Engineer: The target is a bacterial peptidase: MALAVAAATAGPAAQAAERGHGDHDLARQALERGQVLPLRTVLEKVEREYQGQVLKVEFEHDDGRFIYEIRLLQNDGRVAKLAVDAVNGQVLKIKRKEH

The starting nanobody, numbered sequentially along its chain, is: QVQLVESGGGLVQAGGSLRLSCAASGFTDGIINMGWYRQAPGKQRELVAAIFDTGKTFYADFVEGRFTISRGNAKNTVYLQMNSLSVEDTAVYYCATGVLIDDVGSKFYWGQGTQVTVSS

Backbone model:
Amino acid sequence: MALAVAAATAGPAAQAAERGHGDHDLARQALERGQVLPLRTVLEKVEREYQGQVLKVEFEHDDGRFIYEIRLLQNDGRVAKLAVDAVNGQVLKIKRKEH
Amino acid sequence: QVQLVESGGGLVQAGGSLRLSCAASGFTDGIINMGWYRQAPGKQRELVAAIFDTGKTFYADFVEGRFTISRGNAKNTVYLQMNSLSVEDTAVYYCATGVLIDDVGSKFYWGQGTQVTVSS
Repeated sequence: MALAVAAATAGPAAQAAERGHGDHDLARQALERGQVLPLRTVLEKVEREYQGQVLKVEFEHDDGRFIYEIRLLQNDGRVAKLAVDAVNGQVLKIKRKEH
Repeated sequence: QVQLVESGGGLVQAGGSLRLSCAASGFTDGIINMGWYRQAPGKQRELVAAIFDTGKTFYADFVEGRFTISRGNAKNTVYLQMNSLSVEDTAVYYCATGVLIDDVGSKFYWGQGTQVTVSS
């Protein structure tokens, strides 16, 4: 049946989305085990320390570490991209772009 | 999931005004920001204005006090009052929202866009 083919496959863009979804599932499991900080806790710290407001967050699972990648709109209009250790909330890397 | 529906675009003469509206539906409890972006033909999409769950607002430099972003009473509706419009403001305007979907997850959603055309 044609329905079975449509249900069984996803295009390349959907597969890339599934990989990102898999990291989210791992992060959720890590939170349930008490291994990572809740996102809200990290965002409050980052917004205060870097004087900005969060636009979006992505999860990364890199070499056994969970990283919150946070895009922060700073008061001067620049967007900062922060890589934050999900276990302890420390900023590992920051990149800024001129607007 | 969140759906965004924009309205209020149209054709207006230079110097005129428009009020854009955007209503969010679905899972709105996790909204941390709502904003307006625009894209003119051949240009990149750019932030116009944003309002955050703290009440803080942001405006791009080119707004120069002409636009005002505000939030409705239910906090799932955002407005953009656009005054003193010029031809350079002609673009498709998109509502967008950042949403915390759970304790570790976030997503960013876009509306379908509404056309604003400013004639000289």

All structures and binding outcomes here are computed predictions, with no measurements behind them.

Binder Asn33 in CDR1 hydrogen-bonds to the backbone of target Val54 and Leu55, while Gly105 in CDR3 grazes target His24 and Leu39. After N33L and G105F, how well does the nanobody bind?

Analyst: Probably less well than before, and no reliable pose emerges. Leucine cannot make side-chain hydrogen bonds and phenylalanine adds considerable bulk, so either mutation could be responsible.

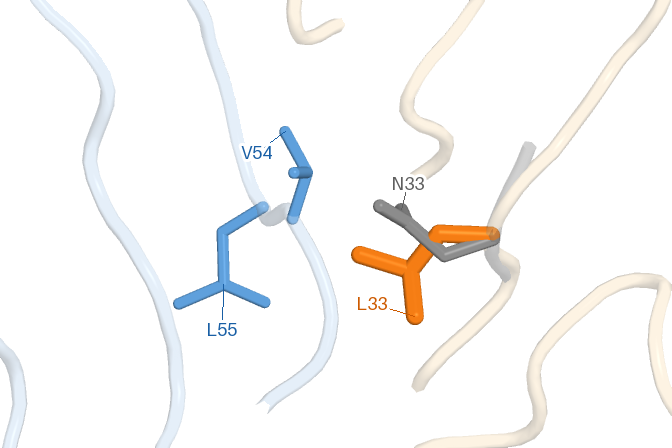
N33L is overlaid on the earlier pose, with the old side chain gray, the new one orange, and target Val54 and Leu55 blue. These views use one predicted model apiece and draw its polar contacts as dashes; the text follows the consensus of the predictions, so the two can differ.

Engineer: Binder Asp102 in CDR3 rests against target His24 and hydrogen-bonds to it. Does D102N make the binder stick better?

Analyst: No, predicted binding is worse, and the mutant's placement is uncertain. Asparagine is nearly the same size but neutral, which suggests that aspartate's charge or hydrogen-bonding pattern matters.

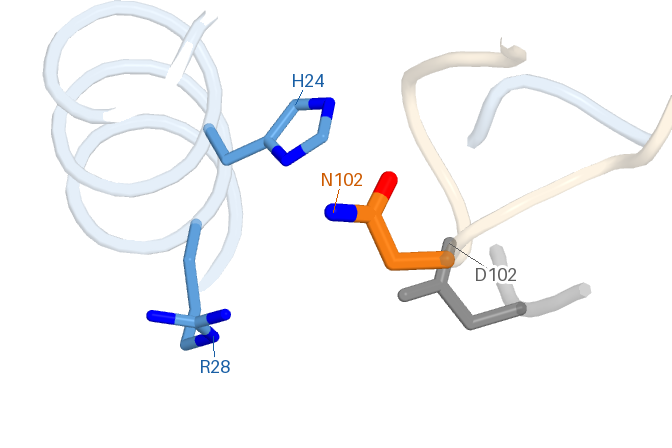
D102N is shown with target His24 and Arg28.

Engineer: Binder Phe52 in CDR2 lies against target Gln53, Leu55 and Leu73, and Gly98 in CDR3 just brushes that Leu55. Is the F52W, G98L mutant predicted to bind more strongly?

Analyst: Yes, it appears to, and it becomes the current lead. In a shifted pose, both new side chains meet target Val54, and Trp52 also contacts target Glu47 and hydrogen-bonds to the backbone of Gly52. Binder Tyr37 gains a hydrogen bond to target Gln53, while binder Asn33 loses its bonds to the target backbone. Extra nonpolar packing on the strand may explain the gain, though neither mutation can be credited alone.

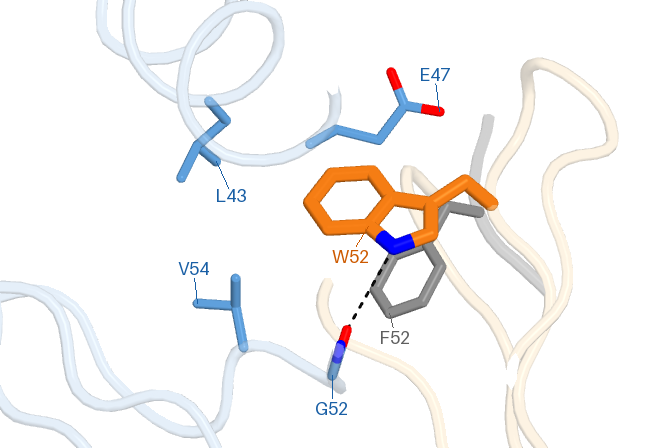
F52W is shown with target Leu43, Glu47, Gly52 and Val54, with the old binder overlaid on the new pose.

Engineer: Binder Asp102 still hydrogen-bonds to target His24. Does the D102L mutant hold on more tightly?

Analyst: Seemingly not; its predicted grip loosens. Leu102 settles against target Arg28, the pose shifts, and binder Tyr37 leaves target Gln53. A hydrocarbon side chain probably cannot replace the polar interaction with the histidine.

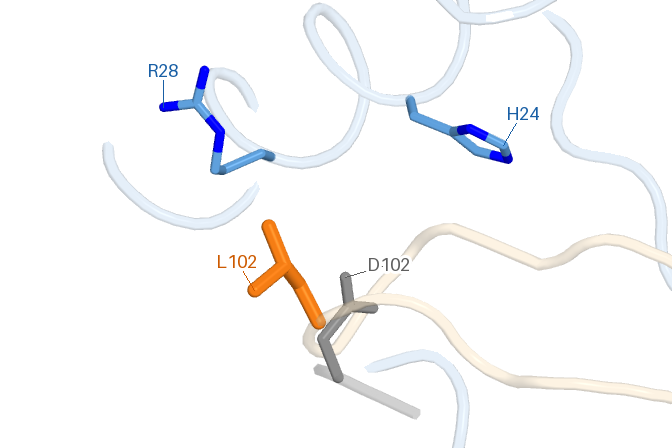
D102L is shown with target His24 and Arg28.

Engineer: Binder Leu100 in CDR3 touches target Leu39 and Arg40. If we combine L100M with D102L, do we lose affinity?

Analyst: Yes, predicted affinity falls. Met100 keeps the same partners, Leu102 again meets target Arg28, and the contacts rearrange as with D102L alone. Methionine apparently fails to rescue that mutation.

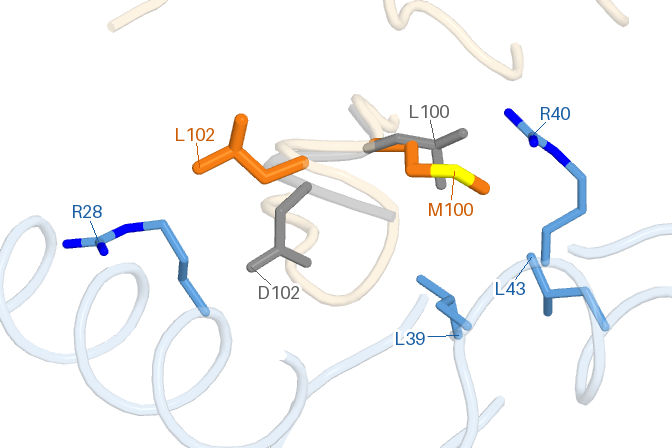
L100M and D102L are shown with target Arg28, Leu39 and Arg40, with the old binder overlaid on the new pose.

Engineer: Binder Gly35 in CDR1 skims target Gln53, as Gly105 does target His24 and Leu39. Would a mutant with G35Y and G105I bind better or worse than the current lead?

Analyst: Much worse, by prediction, with no dependable pose. Either glycine may provide space or backbone freedom that a bulky residue removes.

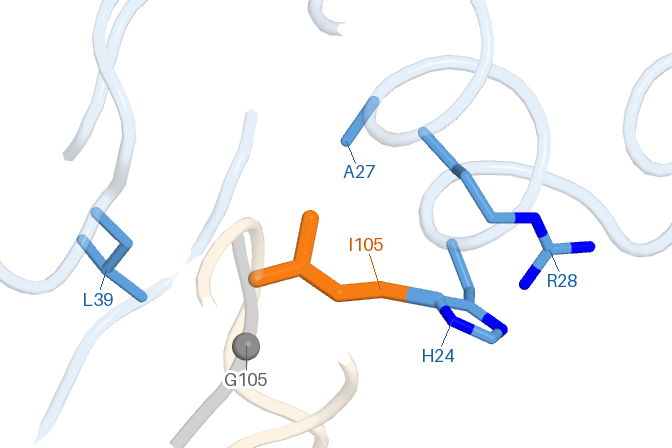
G105I is shown with target His24, Ala27, Arg28 and Leu39.

Engineer: Binder Lys56 in CDR2 contacts target Glu47 and hydrogen-bonds to its backbone. Binder Val104 in CDR3 sits against target Ala27, Arg28 and Leu31. After K56H and V104M, how well does it bind?

Analyst: Probably far less well, and the model finds no convincing placement. Histidine lacks lysine's reach, and methionine may fit the target helix less neatly than compact valine, but their effects cannot be separated.

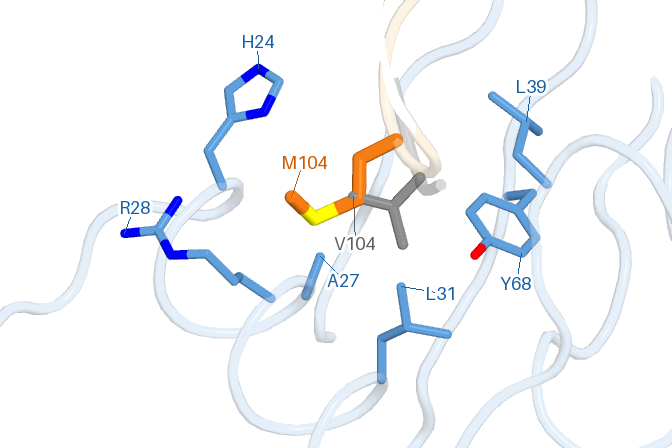
V104M is shown with target residues including Ala27, Arg28, Leu31 and Tyr68.

Engineer: Binder Leu100 lies against target Leu39 and Arg40, and Asp102 bonds to target His24. Do L100K and D102E make the binder stick better?

Analyst: No, they make predicted binding much worse and leave the pose unresolved. Lysine would bring positive charge near the target's leucine and arginine, while glutamate may carry its carboxylate too far out.

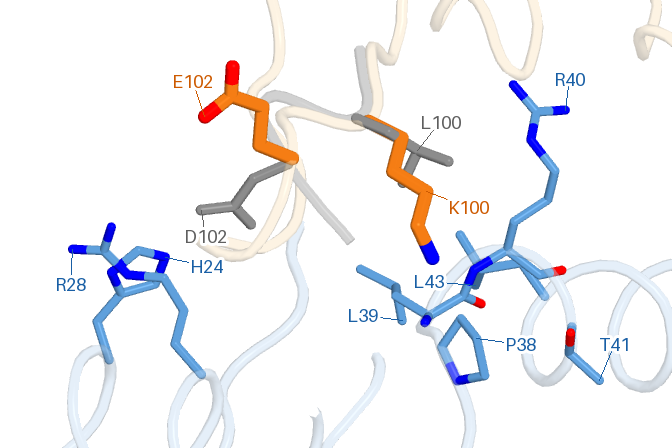
L100K and D102E are overlaid on the earlier pose near target His24, Arg28, Leu39 and Arg40.

Engineer: Binder Asp53 in CDR2 forms a salt bridge with target Arg40, and Phe108 in CDR3 covers target Gln53 and Leu55. Is the D53Q, F108A mutant predicted to bind more strongly?

Analyst: No, it appears to bind far more weakly, without a trustworthy pose. Losing the charge pair, the aromatic packing or both could account for that.

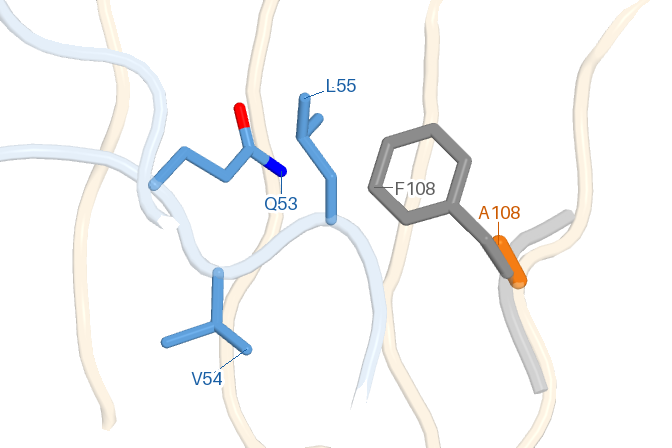
F108A is overlaid on the earlier pose beside target Gln53, Val54 and Leu55.

Engineer: Binder Tyr59 in CDR2 hardly reaches target Asn75, and Ala96 at the base of CDR3 grazes target Gln53. Does the Y59S, A96L mutant hold on more tightly?

Analyst: Seemingly not; its modelled grip stays similar, so neither mutation is kept. Ser59 remains peripheral, while binder Asp61 gains a hydrogen bond to target Asn75. Binder Leu96 and Leu47 take over from Tyr37 and Phe108 against target Gln53, which looks like an even trade.

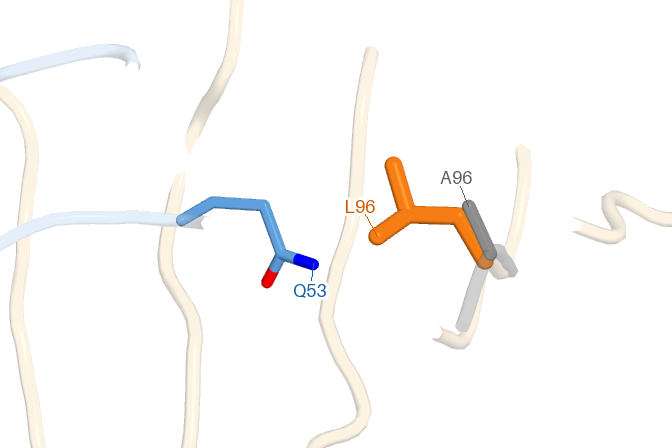
A96L is shown with target Gln53.

Engineer: Binder Gly35 lightly touches target Gln53, and Leu98 rests on target Val54. If we make G35K and L98K, do we lose affinity?

Analyst: Yes, predicted affinity falls sharply, and no clear pose remains. Burying long, charged side chains against this partly nonpolar strand is probably costly.

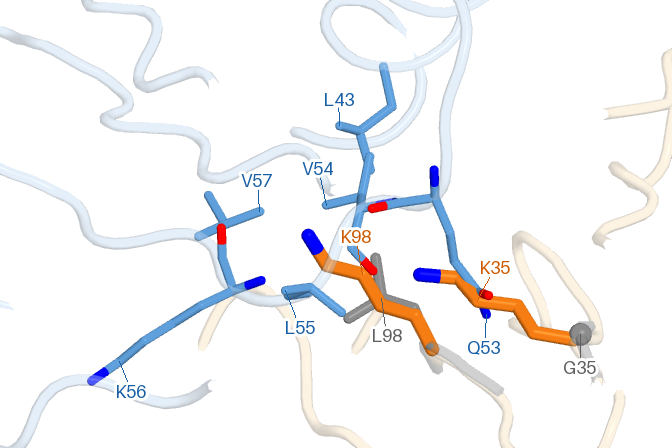
G35K and L98K are overlaid on the earlier pose beside target Leu43 and Gln53 through Val57.

Engineer: Binder Ser106 in CDR3 makes only glancing contact with target Leu39 and Val57. Would S106A bind better or worse than the current lead?

Analyst: Better; predicted binding improves, and S106A joins F52W and G98L in the current lead. Ala106 touches the same residues just as lightly, so the contacts do not explain the gain. Removing a hydroxyl near nonpolar side chains may help.

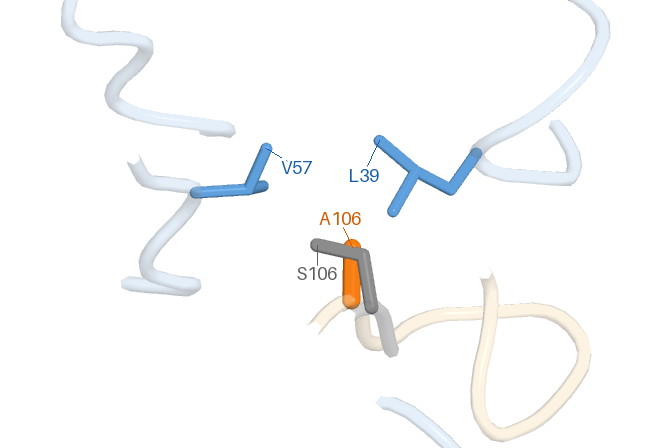
S106A is shown with target Leu39 and Val57.

Engineer: Binder Met34 in CDR1 brushes target Gln53, and Val104 contacts target Ala27, Arg28 and Leu31. After M34L and V104L, how well does it bind?

Analyst: Probably less well than before. Leu34 has no consistent target contact, while Leu104 keeps valine's partners and adds target Tyr68. Binder Asp102 stops packing against target His24. The larger leucine may displace the loop, or M34L may disturb the nanobody's own core.

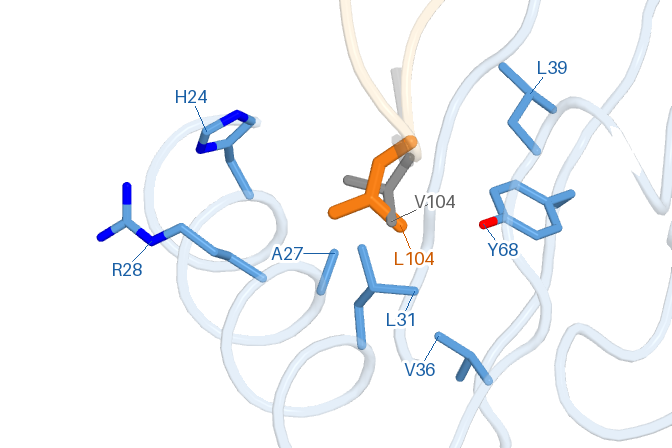
V104L is shown with target residues including Ala27, Arg28, Leu31 and Tyr68.

Engineer: Binder Asp103 in CDR3 touches target Leu31 and shares a backbone-to-backbone hydrogen bond with target Leu39. Binder Gly105 still skims target His24 and Leu39. Do D103E and G105Q make it stick better?

Analyst: Yes, they improve predicted binding, and both enter the current lead. Glu103 preserves aspartate's contacts, and Gln105 lies against target His24. Binder Asp102 loses its packing on that histidine, as does Val104 on target Arg28, while binder Lys56 and Phe58 pick up target Gln53 and Gly77, respectively. Polar, flexible glutamine may suit the histidine, but neither mutation is isolated.

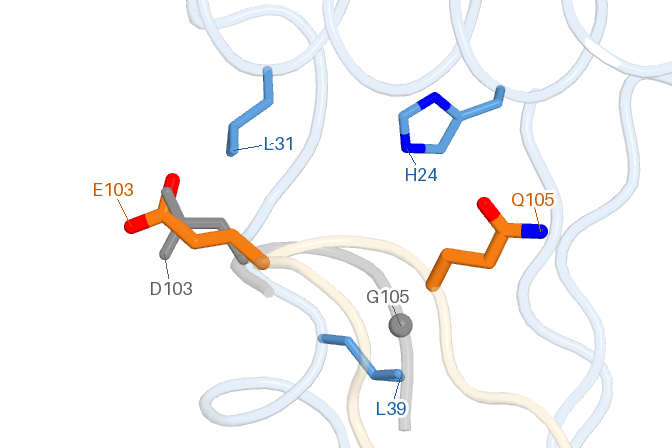
D103E and G105Q are shown with target His24, Leu31 and Leu39.

Engineer: Binder Leu98 now contacts target Val54 and Lys56. Is the L98M mutant predicted to bind more strongly?

Analyst: No, it appears to bind far more weakly. Met98 meets target Val54 and Leu55 in a shifted pose. Binder Asn33 and Trp52, which both hydrogen-bond to the target's Val54 backbone in the current lead, lose those bonds. Leucine's branched shape may help hold that alignment.

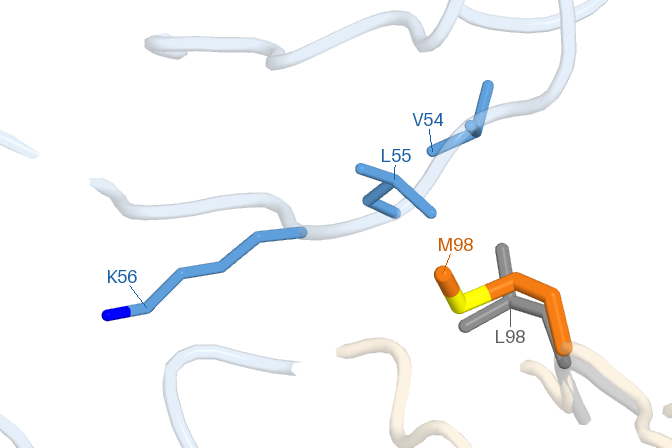
L98M is shown with target Val54, Leu55 and Lys56, with the old binder overlaid on the new pose.

Engineer: Binder Asp102 now just grazes target Arg28, while Glu103 engages target Leu31 and Leu39. Does the D102S, E103D mutant hold on more tightly?

Analyst: Seemingly not; its predicted grip loosens greatly. Ser102 brushes target His24, Asp103 keeps glutamate's contacts, and binder Gln105 even gains a hydrogen bond to that histidine. The contacts do not explain the drop, though the lost negative charge could contribute.

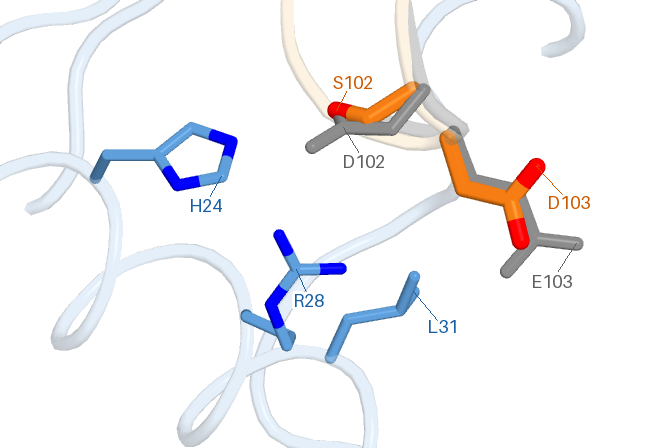
D102S and E103D are shown with target His24, Arg28 and Leu31.

Engineer: Binder Trp52 now spans target Gln53, Val54, Leu55 and Leu73 and bonds to the Val54 backbone, while binder Asp102 skims target Arg28. If we make W52M and D102Q, do we lose affinity?

Analyst: Yes, computed affinity falls. The pose shifts, Met52 lands on target Glu47, and Gln102 has no stable partner. Binder Phe58 also leaves target Gly77. Losing either the broad indole ring or the charge could be responsible.

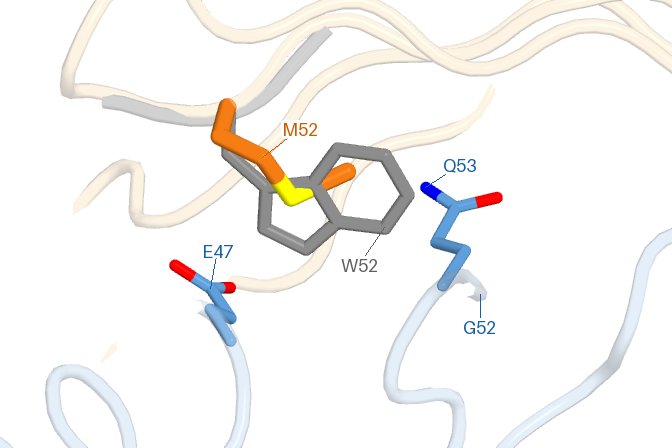
W52M is shown with target Glu47, Gly52 and Gln53, with the old binder overlaid on the new pose.

Engineer: Which design comes out best overall?

Analyst: The one carrying F52W, G98L, D103E, G105Q and S106A. It is predicted to bind far better than the start, with moderate confidence in its interface. Its sequence is: QVQLVESGGGLVQAGGSLRLSCAASGFTDGIINMGWYRQAPGKQRELVAAIWDTGKTFYADFVEGRFTISRGNAKNTVYLQMNSLSVEDTAVYYCATLVLIDEVQAKFYWGQGTQVTVSS

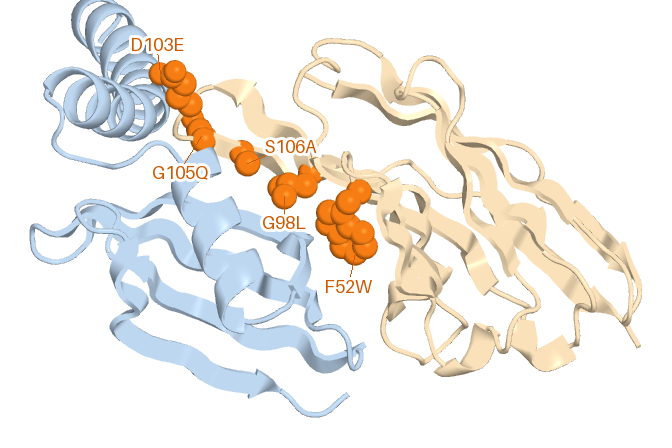
The final complex shows the target in pale blue, the binder in pale orange, and side chains that differ from the start as orange spheres.

Engineer: What does this target want from a binder?

Analyst: Along the target strand from Gln53 to Lys56, the predictions favor nonpolar packing combined with hydrogen bonds to the backbone. The binder supplies a broad aromatic in Trp52, a branched aliphatic in Leu98, a polar amide in Asn33 and another ring in Phe108. Nearby, binder Phe58 covers target Leu73 and Gly77.

Around the target's helices, they favor binder Asp53 paired with target Arg40, nonpolar Leu100 on target Leu39, and compact Val104 against target Ala27 and Leu31. Binder Glu103, bonded through its backbone to target Leu39, is favored together with Gln105 on target His24, and small Ala106 is preferred to serine.

The predictions argue against replacing binder Asp102, since every mutant lacking it fares worse despite its sparse final contacts, and against methionine at binder position 98. They also disfavor bulk at binder position 35, large hydrophobes at 105 and lysine at 98 or 100, although that evidence comes only from paired mutations.